# Nanobody edits against RecX

The target is the regulatory protein RecX from a Bacillota bacterium.

Target sequence: MTRKQNQKNQKPNNPKERAVRLLSYRNYTSAELRERLEREDYSLDEIESAIGWLEEIGYLNDQTTAELWVDHRNRFRPTGIYGLKRELEQKGVDAEIIDAVINTPEEDYDLALKLAKTRLERLKNLPTQKQYQRTAGLLQRRGFSWDVINKVLGSLFNSSLDTDL

Starting nanobody, numbered sequentially along the chain: QVQLVETGGGSVQAGDSLTLSCAASERFFNAKELGWYRQVPGKEREPVAALNFLLAVINYADSVEGRFTISRDNAKNTMYLRMSSLKPEDTAVYYCAAIRYRGGKISKIYWGQGTQVTVSS

This is the structural model for those sequences.
């Protein structure tokens, strides 16, 4: 009785219908969709049935959503592997998927180098040590590894100190 | 047959504002991402801003964050880039783009013809 009254005003009794509507707005991970349906007071059994069905028909796919996230970050807000891992963990993506979709070390280096070069254009008027410190800080905040940061900074600052001066 | 047409480019002084428009020629293209890119002669085309509908996010390149705003008017099939506090390094040809995905990967990018923005110091 109470569920039918709530369905009339707020939400459908079957979370499958609600979940399809949510997915029409954007992609969700399975964990994100589960959390959303729990907040809307669907039962655990109904939620797991809906999730399983959506996964079977391909409407939920954590691999696809994680790939989209990484691609978007790489193009618009370069983020190192530690940063990407943290963000995908927050979305509830399984570790095995995360490991399959995050950047390779070569991709991380290329992204960090491009980000560092862009930042350095804004720092031309500072002493070299300040340029180094601010660029390193940016790369660290974006979640690049210490190894990648050191290689990028070595390429940008130490190349003029080597034999090829 | 989707065509993207940029308008609103021009020459301005540093510190000025300018708004670019990108209109679809017919129906709104059912892209999963809409964005702005720019290209300086001799350099690669670089991303500026995007509306990603699959992720429900708006993102900006670091160099323009806080100064540029991307938006969309669905009724007019038009996307905008409002550019404020313009700098000489913002000088470029600006392109709008519609991006289609297959799975988690880009499958096709549709480009506009480009509009020149020139910022004098």

Every structure and binding outcome here is computed, and none is measured.

## Y101P

Tyr101, in the nanobody's CDR3, rests against the target's Leu68 and hydrogen-bonds to its Asp71 and Arg75. How does a proline mutant compare with the starting design, our first reference?

Computed binding goes down sharply, so the edit is dropped. The mutant has no reliable placement on the target. Proline lacks the reach of an aromatic ring and restricts the backbone, and either could unsettle this loop.

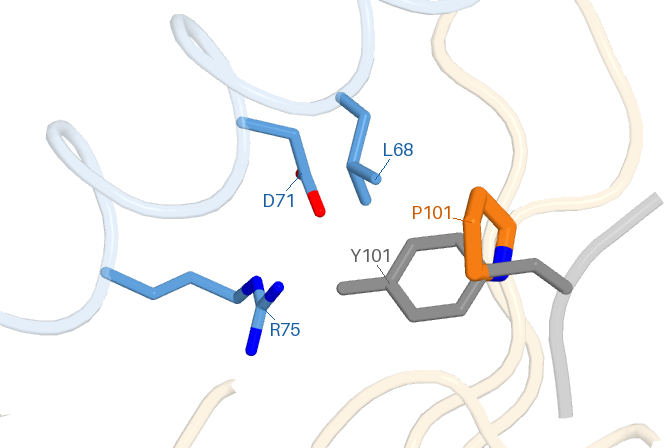
Y101P beside the target's Leu68, Asp71 and Arg75, with the old side chain gray, the new one orange and target residues blue. Each close-up shows one of several predicted models, with close polar atoms joined by dashes; a bond that most other predictions lack is treated as absent in the text.

## I106Y

Also in CDR3, Ile106 lies against the target's Asp71 and Arg75. What happens when tyrosine takes its place?

The edit is predicted to weaken binding greatly, and isoleucine stays. No dependable complex emerges. Although tyrosine can hydrogen-bond to charged groups, its long, rigid ring may not fit where the compact isoleucine sits.

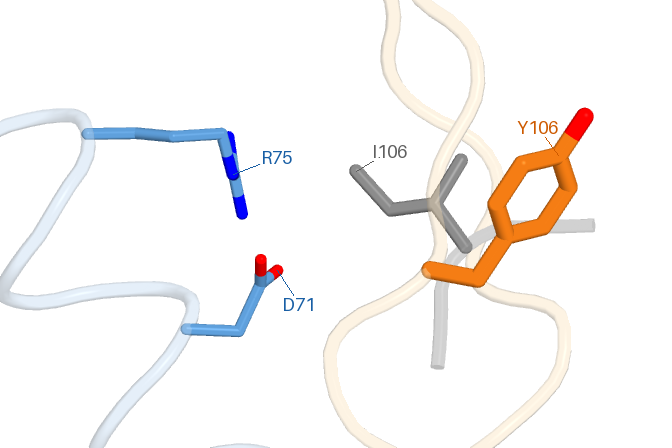
I106Y with the target's Asp71 and Arg75.

## K32Q

Lys32, in CDR1, makes no lasting contact with the target. Does changing it to glutamine matter?

The mutant outperforms the reference in silico and replaces it. Gln32 has no lasting contact either, and the nanobody's Asn59 loses touch with the target's Phe76, so the contacts do not explain the gain. Removing a positive charge may help when facing an arginine-rich site.

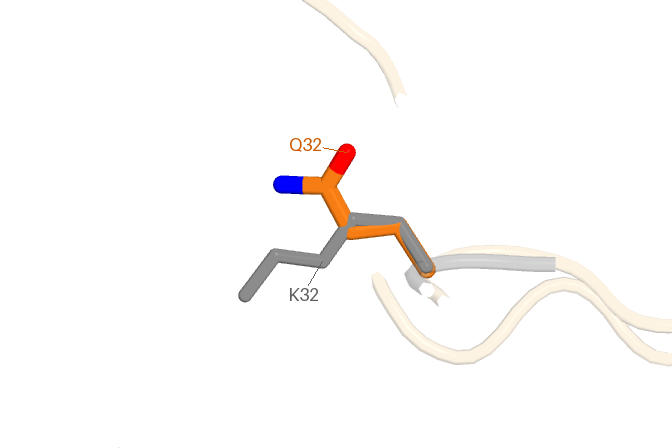
K32Q, with no target residue close enough to be drawn.

## K105R

Lys105, in CDR3, has no persistent partner on the target. What does arginine do here?

Computed binding is essentially unchanged, and the reference keeps lysine. Arg105 only grazes the target's Glu67. The edit preserves the charge, and such a glancing encounter probably adds little.

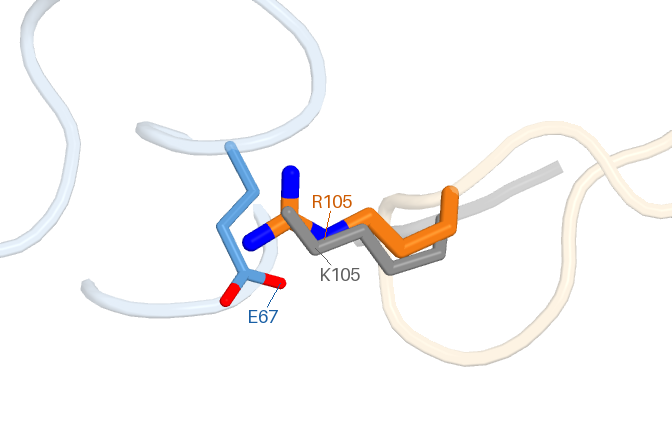
K105R near the target's Glu67.

## L55P

Leu55, in CDR2, nestles against the target's Leu68, Trp69 and His72. How does proline fare on this patch?

It underperforms badly in silico and is not kept. The modelled complex becomes uncertain. Proline probably cannot cover the surface that leucine does, and it may distort the loop where the neighboring Leu54 forms a backbone hydrogen bond with the target's Asn27.

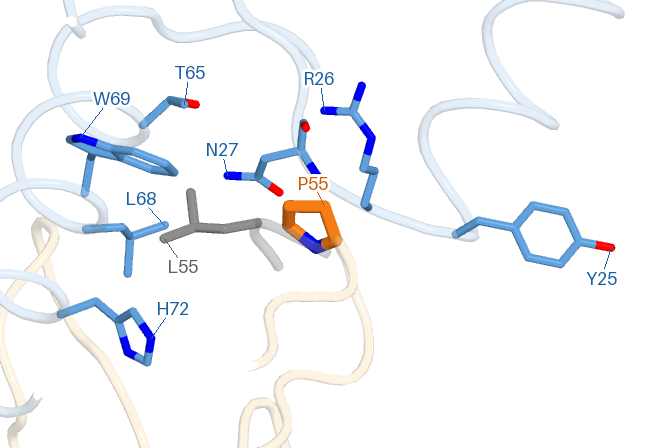
L55P laid onto the earlier design's pose, with target residues including Asn27, Leu68, Trp69 and His72.

## G104N

Gly104, in CDR3, brushes the target's Thr64, Glu67, Leu68 and Asp71. What follows from giving it an asparagine side chain?

Computed binding falls steeply, so glycine remains. Asn104 hydrogen-bonds to the target's Glu67 and meets its Leu68, while the nanobody's Asn52 gains contact with target His72. However, the nanobody's Tyr37 loses its hydrogen bond to target Arg75, Tyr101 loses its bond to target Asp71, and Ile106 also parts from Asp71. The loop may need glycine's small size or backbone freedom to sit properly.

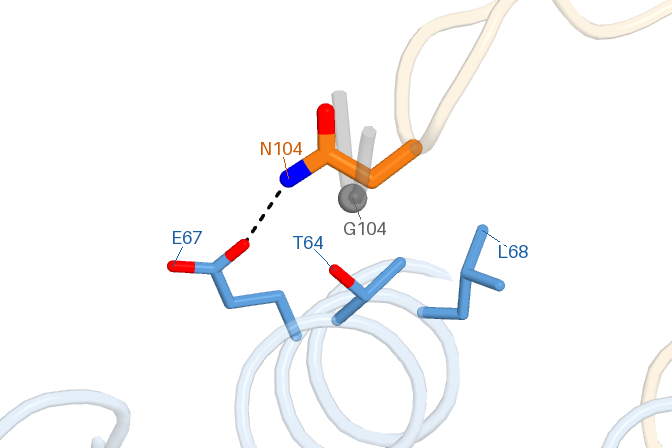
G104N with the target's Thr64, Glu67 and Leu68.

## L55S

Back in CDR2, Leu55 covers the target's Leu68, Trp69 and His72. What is the effect of a small, polar serine?

A large loss of binding is predicted, and the reference stands. The mutant finds no convincing position on the target. Serine would likely leave this largely hydrophobic patch uncovered, offering a hydroxyl where nonpolar surface is needed.

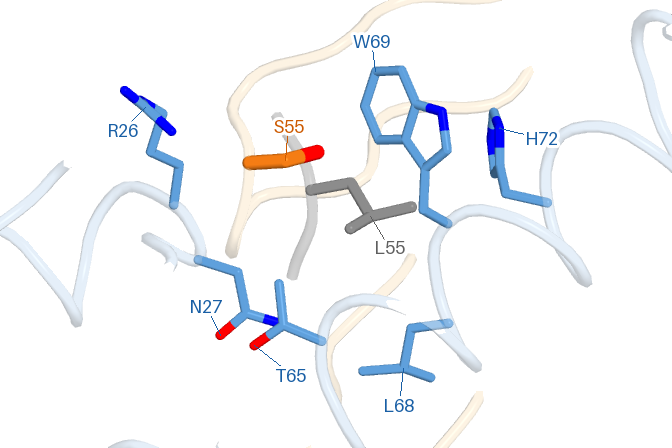
L55S with target residues including Leu68, Trp69 and His72.

## L55Y

Tyrosine is larger than leucine, and aromatic. How does it do in place of the nanobody's Leu55, against the target's Leu68, Trp69 and His72?

This mutant also underperforms by a wide margin in silico and is set aside. Its placement cannot be trusted. A ring might seem a natural partner for tryptophan and histidine, but it is probably too long or too flat for the space.

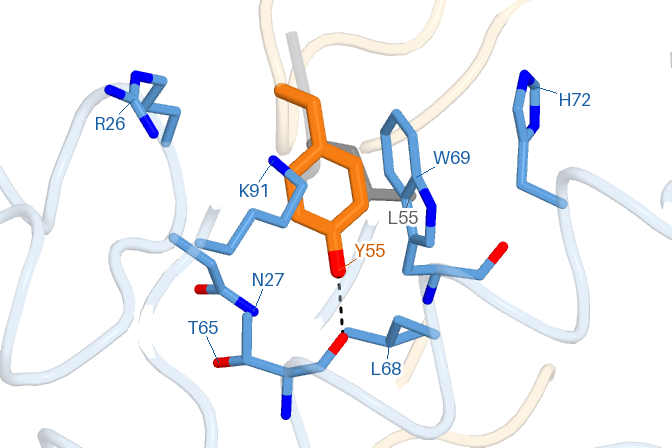
L55Y among target residues including Leu68, Trp69, His72 and Lys91.

## Y101F

The nanobody's Tyr101 touches the target's Leu68 and hydrogen-bonds to its Asp71 and Arg75. Phenylalanine is the same side chain without the hydroxyl. Which way does the prediction move?

Computed binding goes up, and Y101F joins K32Q in the reference. Phe101 keeps the contact with target Leu68, but the hydrogen bonds disappear, and the nanobody's Ile106 no longer meets target Asp71. Taken with the proline mutant, this suggests that the ring is the useful part. The hydroxyl's bonds may not have repaid the cost of removing it from water.

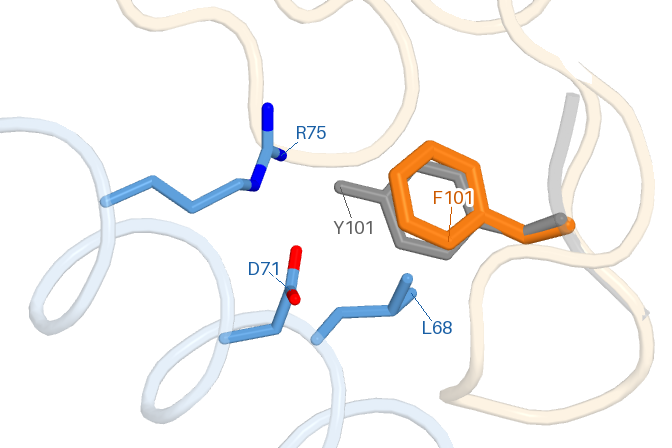
Y101F with the target's Leu68, Asp71 and Arg75.

## L55I

Isoleucine has the same atoms as leucine but branches closer to the backbone. How does it serve at the nanobody's position 55, where leucine meets the target's Leu68, Trp69 and His72?

The edit is predicted to weaken binding, though less than the earlier replacements here, and leucine is retained. Ile55 touches the same target residues, so the difference probably lies in how snugly it fits. Hydrophobic character alone seems insufficient.

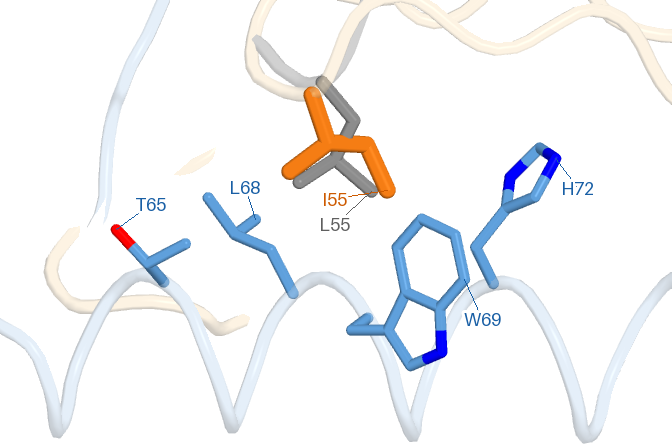
L55I with the target's Thr65, Leu68, Trp69 and His72.

## A56P

Ala56, in CDR2, leans on Arg26 in a loop of the target. What does proline change?

Computed binding goes down, and alanine stays. Pro56 still touches target Arg26, so the contacts give no clear reason. Proline's constrained backbone may shift the adjacent Leu54 and Leu55 of the nanobody away from their best positions.

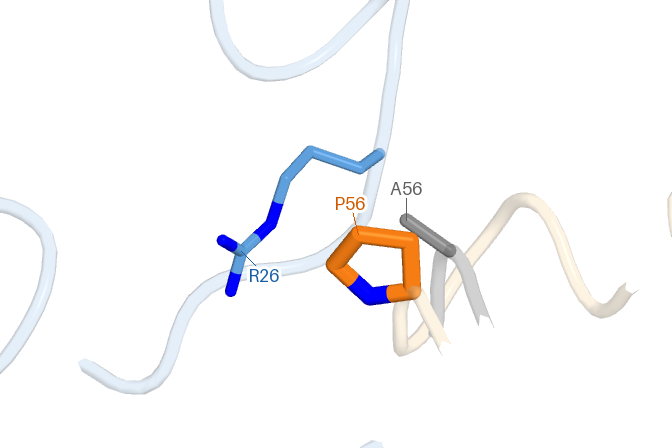
A56P beside the target's Arg26.

## E33F

Glu33, in CDR1, forms a salt bridge with the target's Arg75. Aromatic rings can also pair with arginine, so how does phenylalanine compare?

The mutant falls far short of the reference in silico and is discarded. No credible binding arrangement is found. The edit removes the negative charge that complements target Arg75, and a ring apparently cannot make up for it here.

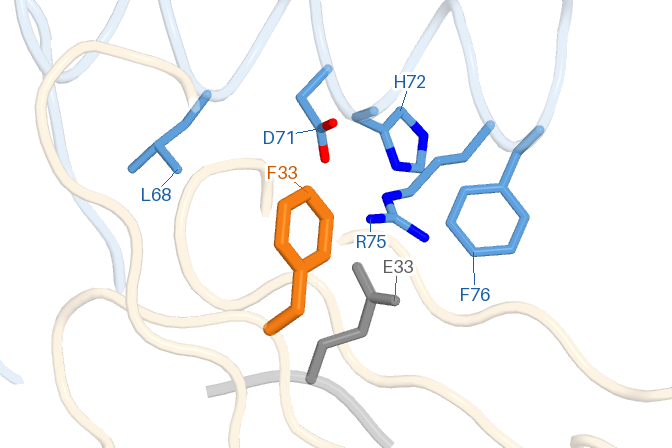
E33F with the target's Leu68, Asp71, His72, Arg75 and Phe76.

## A50Y

Ala50, at the start of CDR2, sits against the target's Phe76. What comes of putting tyrosine opposite that ring?

Binding is predicted to weaken severely, so the reference is unchanged. The mutant has no well-defined position on the target. Alanine's small size probably leaves room for target Phe76, and tyrosine would compete for that space.

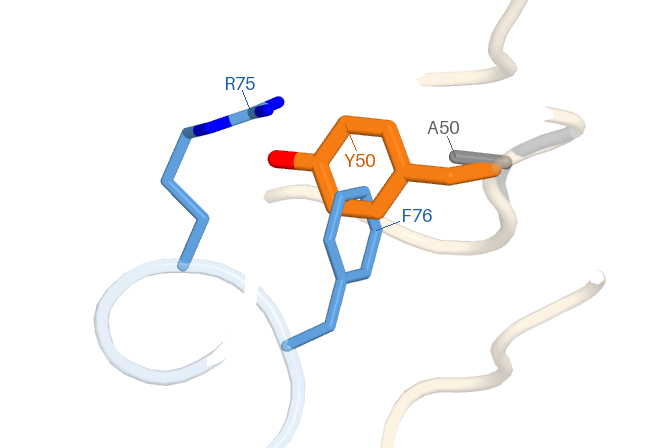
A50Y laid onto the earlier design's pose, with the target's Arg75 and Phe76.

## G103S

Gly103, in CDR3, makes only faint contact with the target's Thr64 and Leu68. How does a serine mutant perform?

It underperforms in silico and is not carried forward. Ser103 skims the target's Glu67 instead, without a firm interaction. These light contacts explain little, but the loop may favor a backbone shape that glycine adopts more easily.

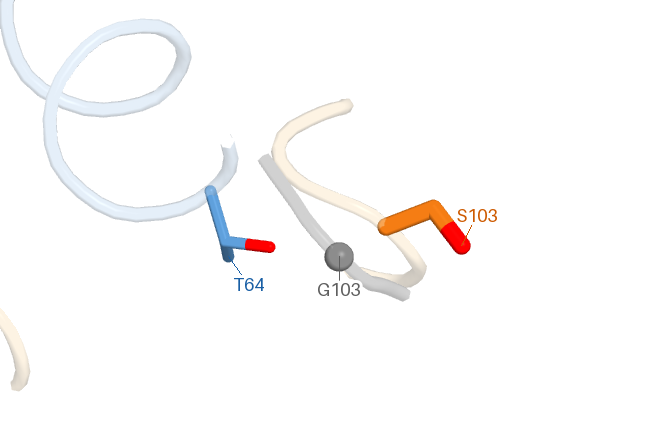
G103S near the target's Thr64.

## G104N alongside Phe101

The reference now carries Phe101, and its Gly104 still lightly touches the target's Thr64, Glu67, Leu68 and Asp71. What does asparagine do in this setting?

Once more computed binding drops sharply, and glycine is kept. Asn104 hydrogen-bonds to target Glu67 and presses against both Glu67 and Leu68. This time no contacts are lost elsewhere, so the losses seen earlier cannot be the whole explanation. A need for glycine in the loop itself would fit both results.

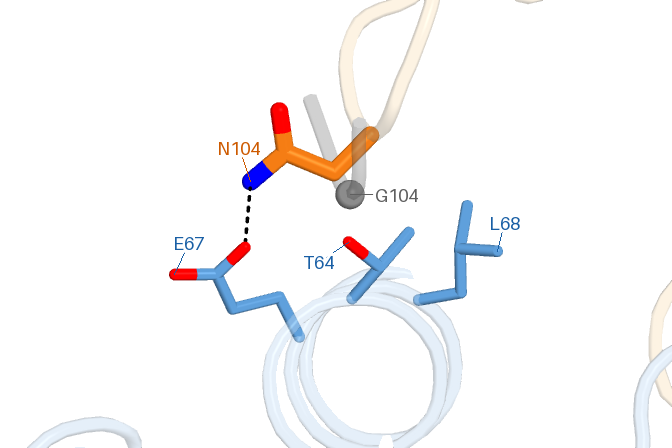
G104N with the target's Thr64, Glu67 and Leu68.

## E33I

The nanobody's Glu33 pairs its charge with the target's Arg75. What happens with isoleucine, which is nonpolar and smaller than phenylalanine?

The edit is predicted to weaken binding heavily, and glutamate remains. The complex can no longer be modelled with confidence. Since aromatic and aliphatic replacements fare alike, the missing salt bridge is the simplest explanation for both.

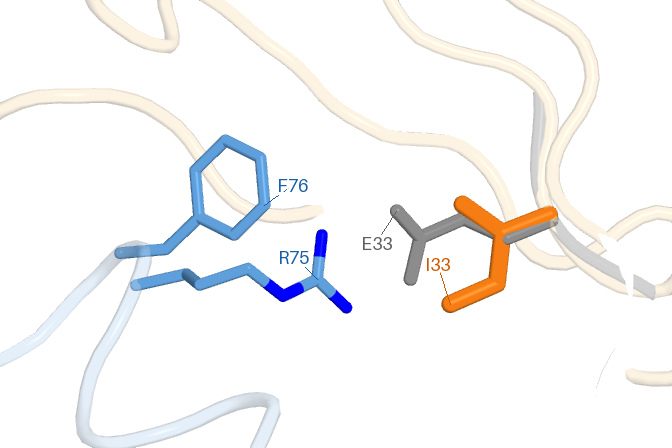
E33I laid onto the earlier design's pose, with the target's Arg75 and Phe76.

## N52H

Asn52, in CDR2, has no consistent contact with the target in the reference. What difference does histidine make?

Computed binding goes up, and this mutant becomes the reference. His52 lies against the target's His72, while the nanobody's Val57 gives up its own contact with that residue. The imidazole ring probably offers His72 a broader surface than asparagine could, enough to outweigh the loss.

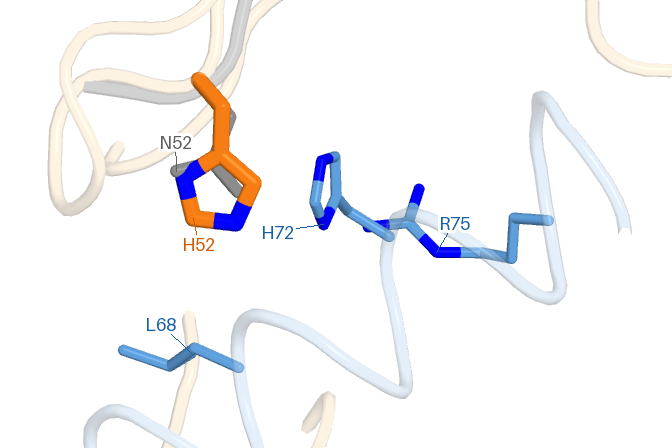
N52H with the target's Leu68, His72 and Arg75.

## G104W

In the current reference, the backbone of the nanobody's Gly104 hydrogen-bonds to the target's Glu67. How does tryptophan fare there?

The mutant underperforms greatly in silico, so the edit is dropped. It yields no reliable complex. As with asparagine, a side chain here probably crowds the target helix or changes the loop's shape, and tryptophan's bulk would be especially hard to accommodate.

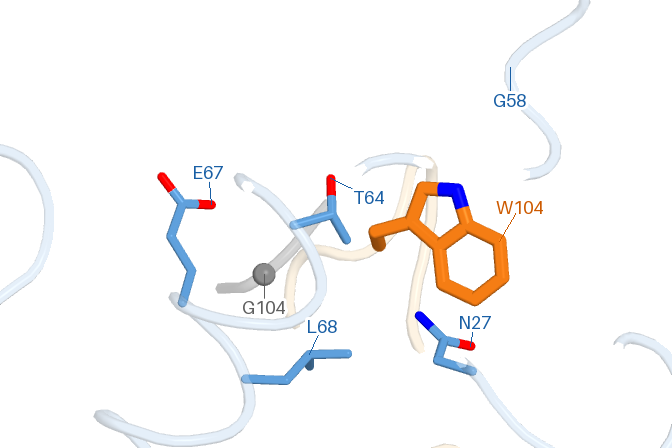
G104W laid onto the earlier design's pose, with target residues including Thr64, Glu67 and Leu68.

## The resulting design

The best design carries K32Q/N52H/Y101F. It far outperforms the starting nanobody in silico, and its interface is predicted with confidence.

Its sequence is: QVQLVETGGGSVQAGDSLTLSCAASERFFNAQELGWYRQVPGKEREPVAALHFLLAVINYADSVEGRFTISRDNAKNTMYLRMSSLKPEDTAVYYCAAIRFRGGKISKIYWGQGTQVTVSS

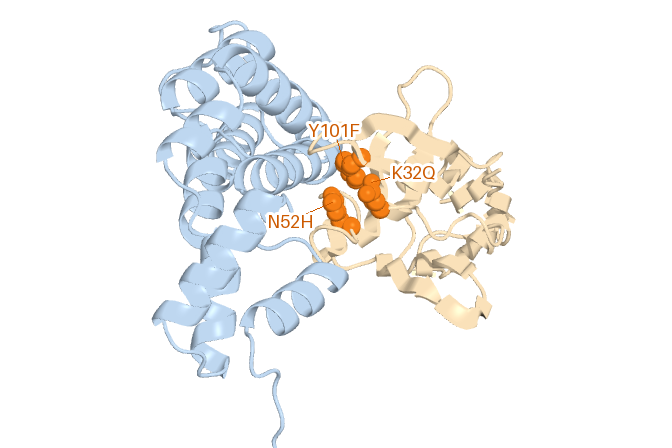
The whole final complex, with the target pale blue, the nanobody pale orange and the side chains that differ from the start as orange spheres.

## What the predictions favor against RecX

The modelled interface centers on the target's helical stretch from Glu67 to Phe76. There the predictions favor closely fitted nonpolar and ring side chains on the nanobody: leucine at 55 against the target's Leu68, Trp69 and His72, phenylalanine at 101 against its Leu68, and histidine at 52 against its His72.

The target's Arg75 appears to need a negative partner, supplied by the nanobody's Glu33, with Tyr37 adding a hydrogen bond and Ile106 lying alongside. Away from the target contacts, glutamine is favored over lysine at nanobody position 32. The model also retains a backbone hydrogen bond from binder Leu54 to target Asn27, a hydrogen bond from binder Asn59 to target His72, and a salt bridge from binder Asp62 to target Arg142, though no edit tests these directly.

Elsewhere on the nanobody, the predictions favor small residues: alanine at 50 facing target Phe76, alanine at 56 beside target Arg26, and glycine at 103 and 104. They argue against proline at 55, 56 or 101, tyrosine at 50, 55 or 106, and nonpolar replacements for Glu33. They also caution against choosing an edit for its hydrogen bonds alone, since Asn104 adds one and lowers computed binding, while Phe101 gives them up and raises it.